# Designing a nanobody against a Psychroflexus sporulation related domain-containing protein

The target, a sporulation related domain-containing protein from Psychroflexus, is represented by this sequence: MKFKLLTIVLIGFNFCFSQHKIEGEKLKLTEDLLNLKAELVKSYQLKSTYRIQLFSGSLDAAQVTENNYMDSELDYKGFIHYEAPNYKFWVGNFKTRLEADRAYLEIREFFPNALVFRPGR

The starting binder is a nanobody: EVQLVESGGGLVQTGGSLRLSCTASGSISDFAYMGWYRQVPGTQYELVAGIFSTGRTKYEDSVKGRFTISRDNAKNTLYLQMNSLKPEDTGMYYCAGRAGGAVNKSWGQGTQVTVSS

With each chain numbered sequentially, the target's site comprises Asn68, Asp71, Ser72, Glu106, Glu109 and Phe110 in helices, and Glu73, Leu74, Asp75, Tyr76, Phe111 and Pro112 in loops. Structures and effects on binding are all computed, and none has been tested experimentally. Each trial is compared with the reference, the best design so far.

## Trial 1

Q: How would S53D change the interaction with the target?

A: It is predicted to weaken it greatly. The binder's Ser53, in CDR2, only grazes target Glu109, and with aspartate no reliable binding arrangement emerges. The neighboring negative charges plausibly repel.

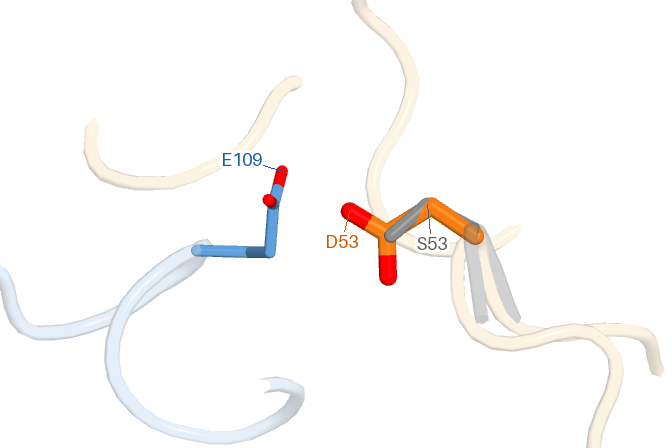
S53D overlaid on the reference pose near Glu109, with the old side chain gray, the new one orange and target residues blue. Dashes in these pictures mark polar contacts in a single prediction; some don't hold up in repeat predictions, and the text doesn't count them.

## Trial 2

Q: Does binding get worse or better with Y33S?

A: Much worse, the prediction says. Tyr33, in the binder's CDR1, rests against target Glu73 and Phe110. The serine variant cannot be placed with confidence, probably because the ring's packing is lost.

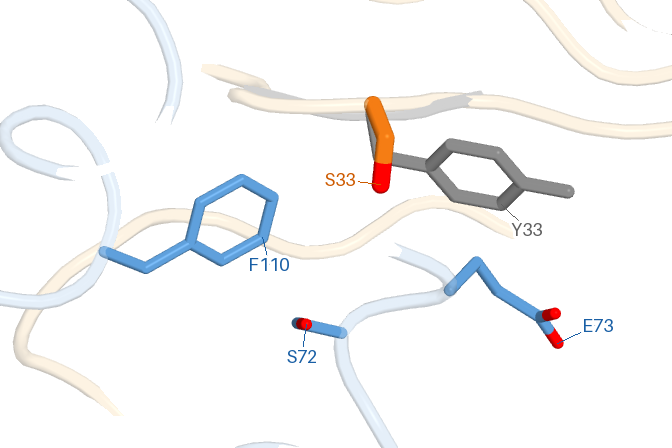
Y33S overlaid on the reference pose, with target Ser72, Glu73 and Phe110.

## Trial 3

Q: Does T54L make this a weaker binder?

A: Not weaker; predicted stronger, in fact. The binder's Thr54, in CDR2, touches and hydrogen-bonds to target Glu106. Leucine leans on target Leu105 instead, suggesting that hydrophobic contact repays the lost bond. T54L joins the reference.

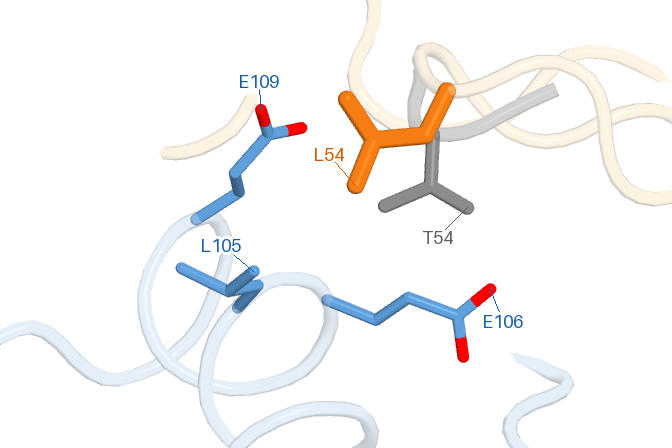
T54L beside target Leu105, Glu106 and Glu109.

## Trial 4

Q: What would A32F/S53D do to the interaction?

A: It would weaken it sharply, by prediction. In the reference, the binder's CDR1 Ala32 sits against target Phe110, and its Ser53 hydrogen-bonds to Glu109. The variant has no convincing pose. S53D was already damaging alone, so the effect of A32F is unknown.

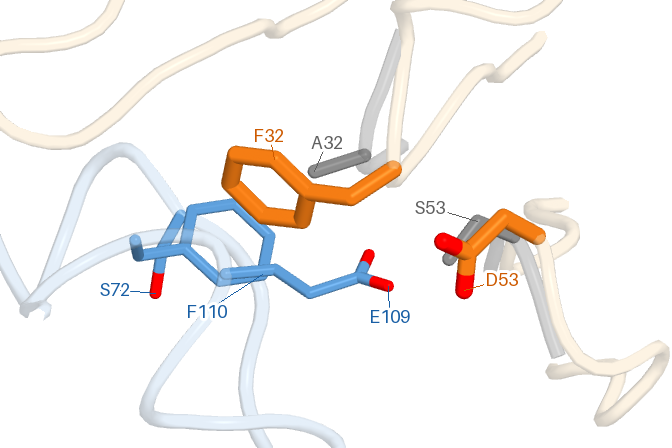
A32F/S53D overlaid on the reference pose, with target Ser72, Glu109 and Phe110.

## Trial 5

Q: Can you tell whether binding gets worse or better with R56K/G100K?

A: Far worse, as modelled. Lys56, in the binder's CDR2, keeps arginine's salt bridges to target Asp75 and Glu106. In CDR3, Gly100 skims target Glu109 and Phe110, while Lys100 skims only Glu109.

Elsewhere, binder Lys58 loses its salt bridge to Glu73, and binder Arg98 loses a hydrogen bond to Asn68 and its packing against Ser72. These losses may matter, but neither replacement can be singled out.

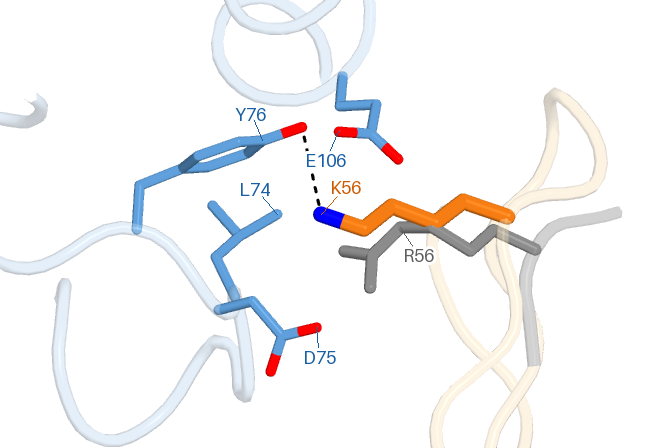
R56K with target Leu74, Asp75, Tyr76 and Glu106.

## Trial 6

Q: Might A32S/R56D make this a weaker binder?

A: Yes, a much weaker one is predicted. Binder Ala32 contacts target Phe110, and binder Arg56 pairs with Asp75 and Glu106; the variant finds no dependable pose. Putting an acid between those acids is the likelier cause, though the serine may contribute.

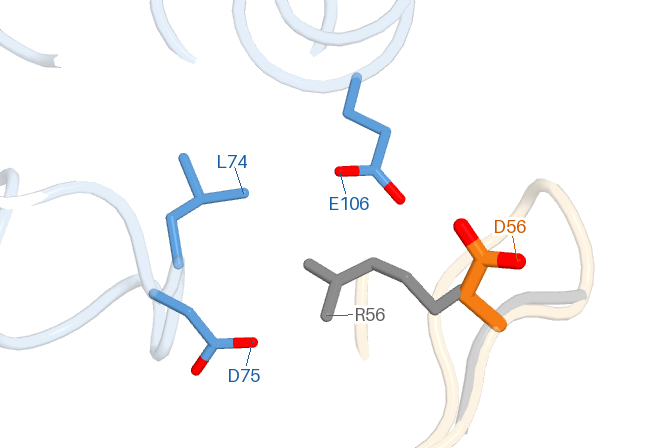
R56D overlaid on the reference pose, with target Leu74, Asp75 and Glu106.

## Trial 7

Q: How would Y33K change the interaction?

A: It is expected to weaken it severely. The binder's ring against target Glu73 and Phe110 is gone, and the pose becomes uncertain. Lysine could in principle pair with Glu73, but this result and Y33S suggest that aromatic packing matters more.

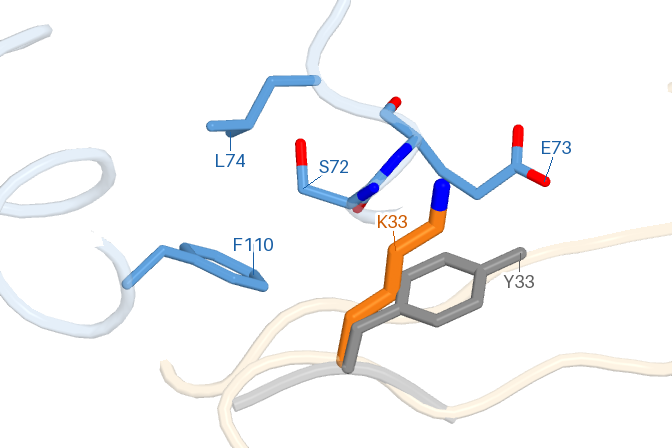
Y33K overlaid on the reference pose, with target Ser72, Glu73, Leu74 and Phe110.

## Trial 8

Q: Is binding worse or better with G100K/V103P?

A: Better, according to the prediction. Where the binder's Gly100 made only glancing contact, Lys100 lies along target Glu109 and forms a salt bridge. Binder Gly101 gains a backbone-to-backbone hydrogen bond with Glu109 too. Val103 rested on target Asn68, whereas Pro103 just brushes Asn68 and Asp71, and binder Arg98 loses a hydrogen bond to Asn68.

Lys100 made no such bridge in trial 5, so proline may help shape CDR3, although its role is not isolated. Both replacements enter the reference.

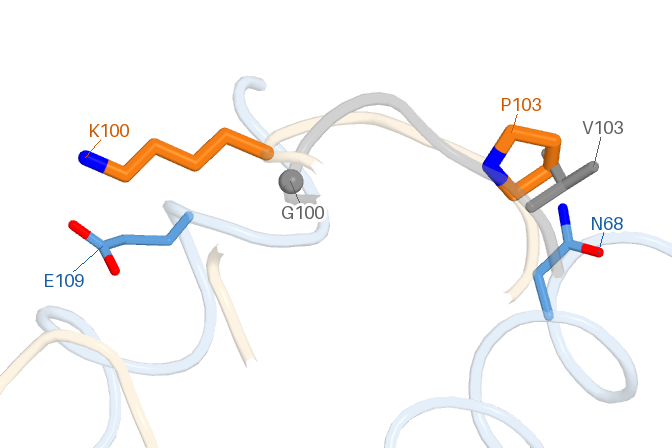
G100K/V103P with target Asn68 and Glu109.

## Trial 9

Q: Would you expect S53F to make this a weaker binder?

A: Not weaker, just about equivalent in the prediction. The binder trades serine's hydrogen bond to target Glu109 for ring packing against it. Since bulk is tolerated, aspartate's problem was probably charge. The reference keeps Ser53.

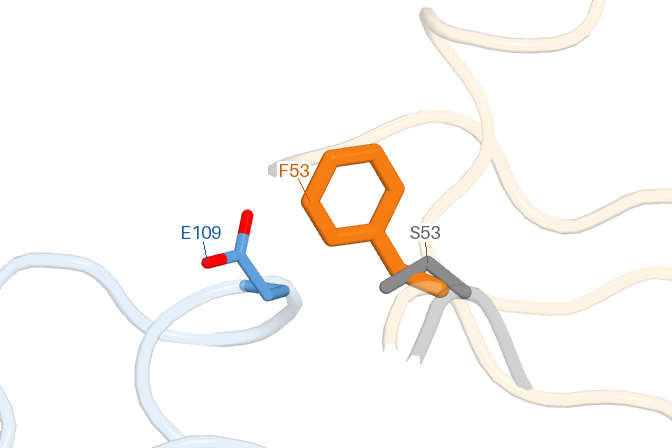
S53F beside target Glu109.

## Trial 10

Q: How would K100Y affect the interaction?

A: It would weaken it greatly, as computed. Binder Lys100 offers target Glu109 both packing and an opposite charge, and with tyrosine no trustworthy pose remains. Losing the salt bridge, or crowding the loop, could explain this.

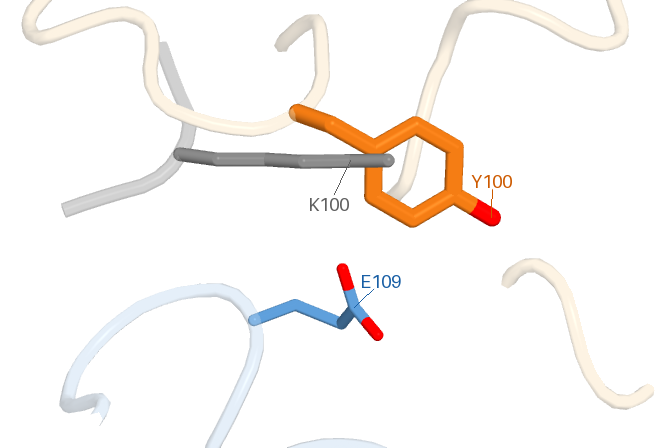
K100Y beside target Glu109.

## Trial 11

Q: Does binding get worse or better with Y33F/L54F?

A: Better, in the model. Binder Phe33 keeps tyrosine's contacts with target Glu73 and Phe110, so the hydroxyl seems dispensable. Position 54 shifts its packing from target Leu105 to Glu106. The binder's framework Leu47 now meets Glu73, while its Arg56 loses the bridge to Asp75. Improved packing may explain the gain, which belongs to the pair; both are carried forward.

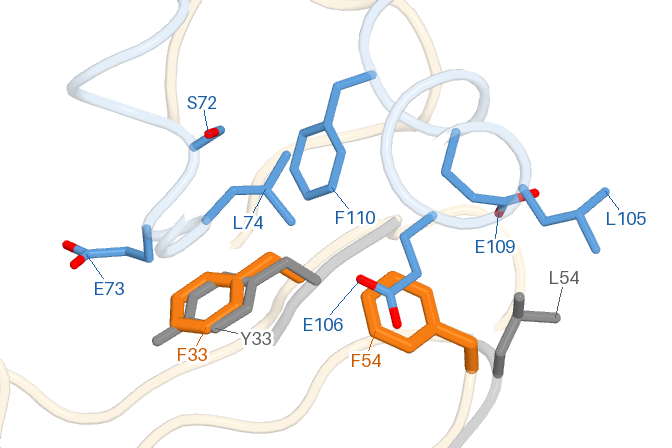
Y33F/L54F with target residues including Glu73, Leu105, Glu106 and Phe110.

## Trial 12

Q: Is the F52G variant a weaker binder?

A: Yes, far weaker by prediction. Phe52, in the binder's CDR2, nestles against target Glu73, Leu74 and Phe110, while glycine makes no lasting contact. Binder Phe54 picks up Leu105 and Glu109, apparently too little to make up for the missing ring.

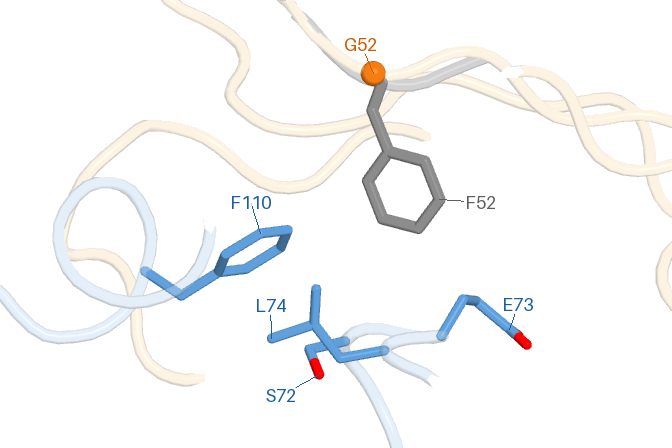
F52G with target Ser72, Glu73, Leu74 and Phe110.

## Trial 13

Q: What would F54L/G101Q do to the interaction?

A: It is predicted to weaken it. Binder position 54 returns from target Glu106 to Leu105, and binder Arg56 regains its bridge to Asp75. Gln101 keeps glycine's backbone bond to Glu109 and adds contact with target Pro112. The contacts do not explain the decline, and either replacement could be responsible.

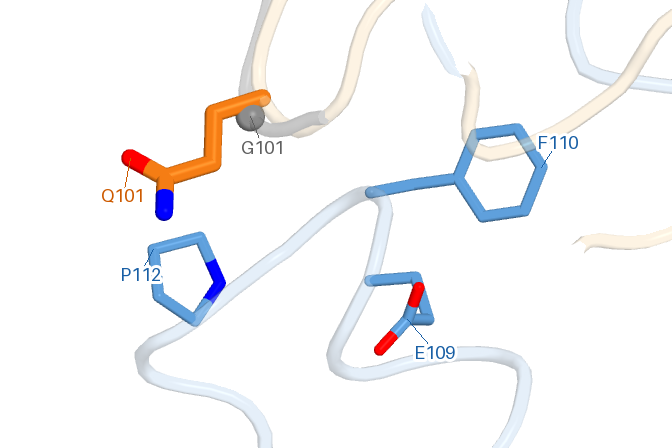
G101Q with target Glu109, Phe110 and Pro112.

## Trial 14

Q: Can you tell whether binding gets worse or better with F54K?

A: Much worse, the model suggests. Binder Phe54 lies against target Glu106, and the lysine variant has no credible pose. Despite the nearby acid, this spot seems to suit uncharged side chains, as threonine, leucine and phenylalanine all are.

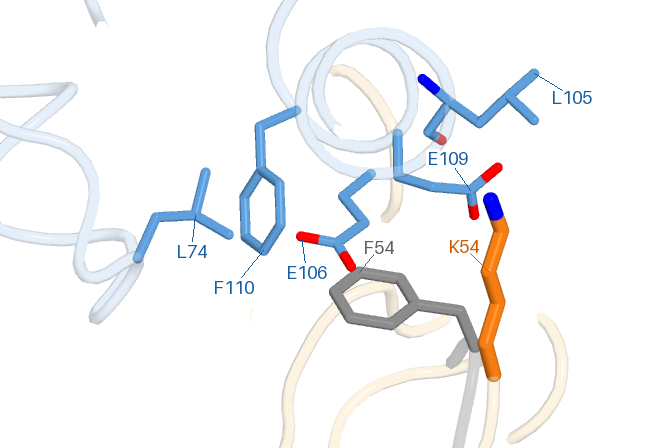
F54K overlaid on the reference pose, with target residues including Leu105, Glu106 and Glu109.

## Trial 15

Q: Does R56K make this a weaker binder?

A: Not weaker, just predicted to be much the same. Either side chain gives the binder a salt bridge to target Glu106, so the charge appears sufficient. The drop in trial 5 may therefore reflect that combination or that earlier reference. Arg56 stays.

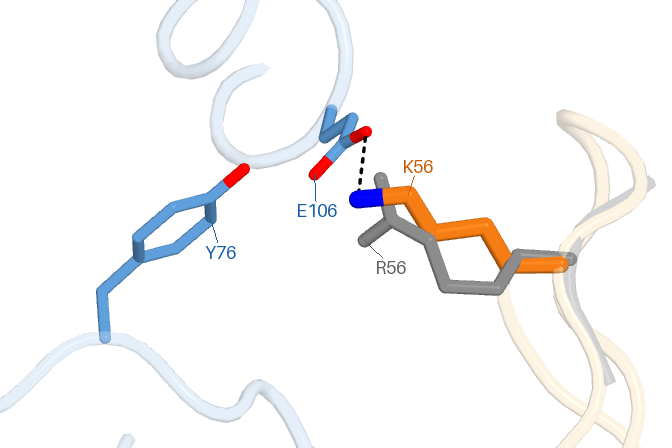
R56K with target Tyr76 and Glu106.

## Trial 16

Q: How would K58R/R98E change the interaction?

A: It is expected to weaken it drastically. The binder's CDR2 Lys58 forms salt bridges with target Glu73 and Asp75 and bonds to Glu73's backbone. Its CDR3 Arg98 pairs with Asp71, bonds to Asn68's backbone, and lies against Ser72 and Phe110.

Neither new residue holds a stable contact, the binder shifts, and its Lys105 loses the bridges to Asp71 and Glu73. Charge reversal near Asp71 is the likelier cause, but K58R is not tested alone.

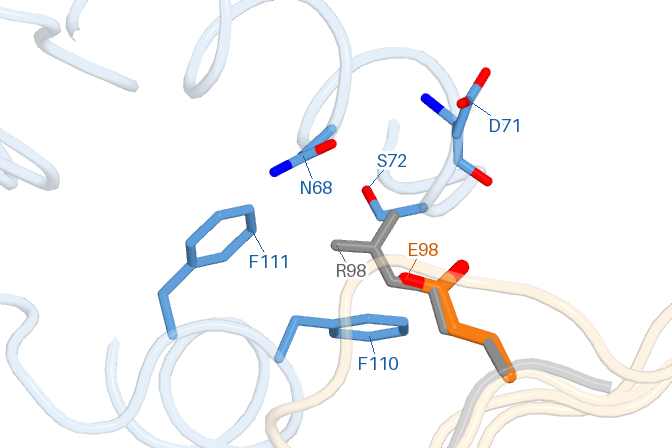
R98E with target Asn68, Asp71, Ser72, Phe110 and Phe111.

## What this target wants

The best design comes from trial 11 and carries Y33F/T54F/G100K/V103P. It has a confidently modelled interface and is predicted to bind far better than the start.

Its sequence is: EVQLVESGGGLVQTGGSLRLSCTASGSISDFAFMGWYRQVPGTQYELVAGIFSFGRTKYEDSVKGRFTISRDNAKNTLYLQMNSLKPEDTGMYYCAGRAKGAPNKSWGQGTQVTVSS

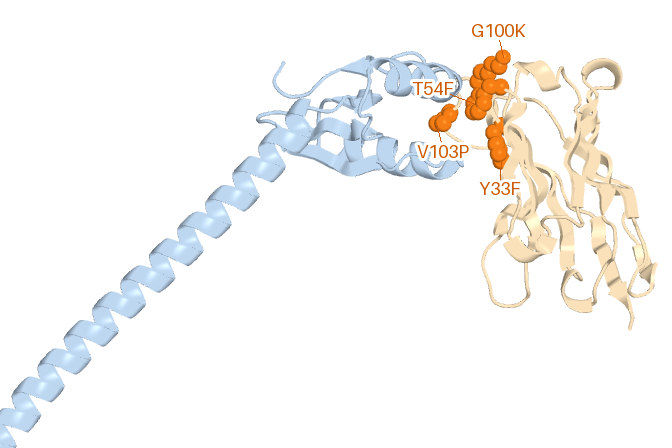
The final complex, with the target pale blue, the binder pale orange and side chains that differ from the start as orange spheres.

The predictions favor an aromatic core, with binder rings at 33 and 52 against target Glu73 and Phe110. Beside it, they favor a hydrophobic residue at 54, near target Leu105 and Glu106. Binder position 53 accepts serine or phenylalanine.

Around that core, the favored design sets positive side chains against the target's acids: arginine or lysine at 56 for Glu106, Lys58 for Glu73 and Asp75, Arg98 for Asp71, and Lys105 for Asp71 and Glu73. Lys100 reaches Glu109 in a loop that also carries Gly101 and Pro103, and the binder's framework Tyr37 and Leu47 add contact with Glu73.

The predictions disfavor aspartate at 53, removing the rings at 33 or 52, and tyrosine at 100. Acids at 56 and 98 also look unfavorable, though each was tried only in a pair. Positive charge needs the right place too: lysine at 33 or 54 is predicted to be very costly.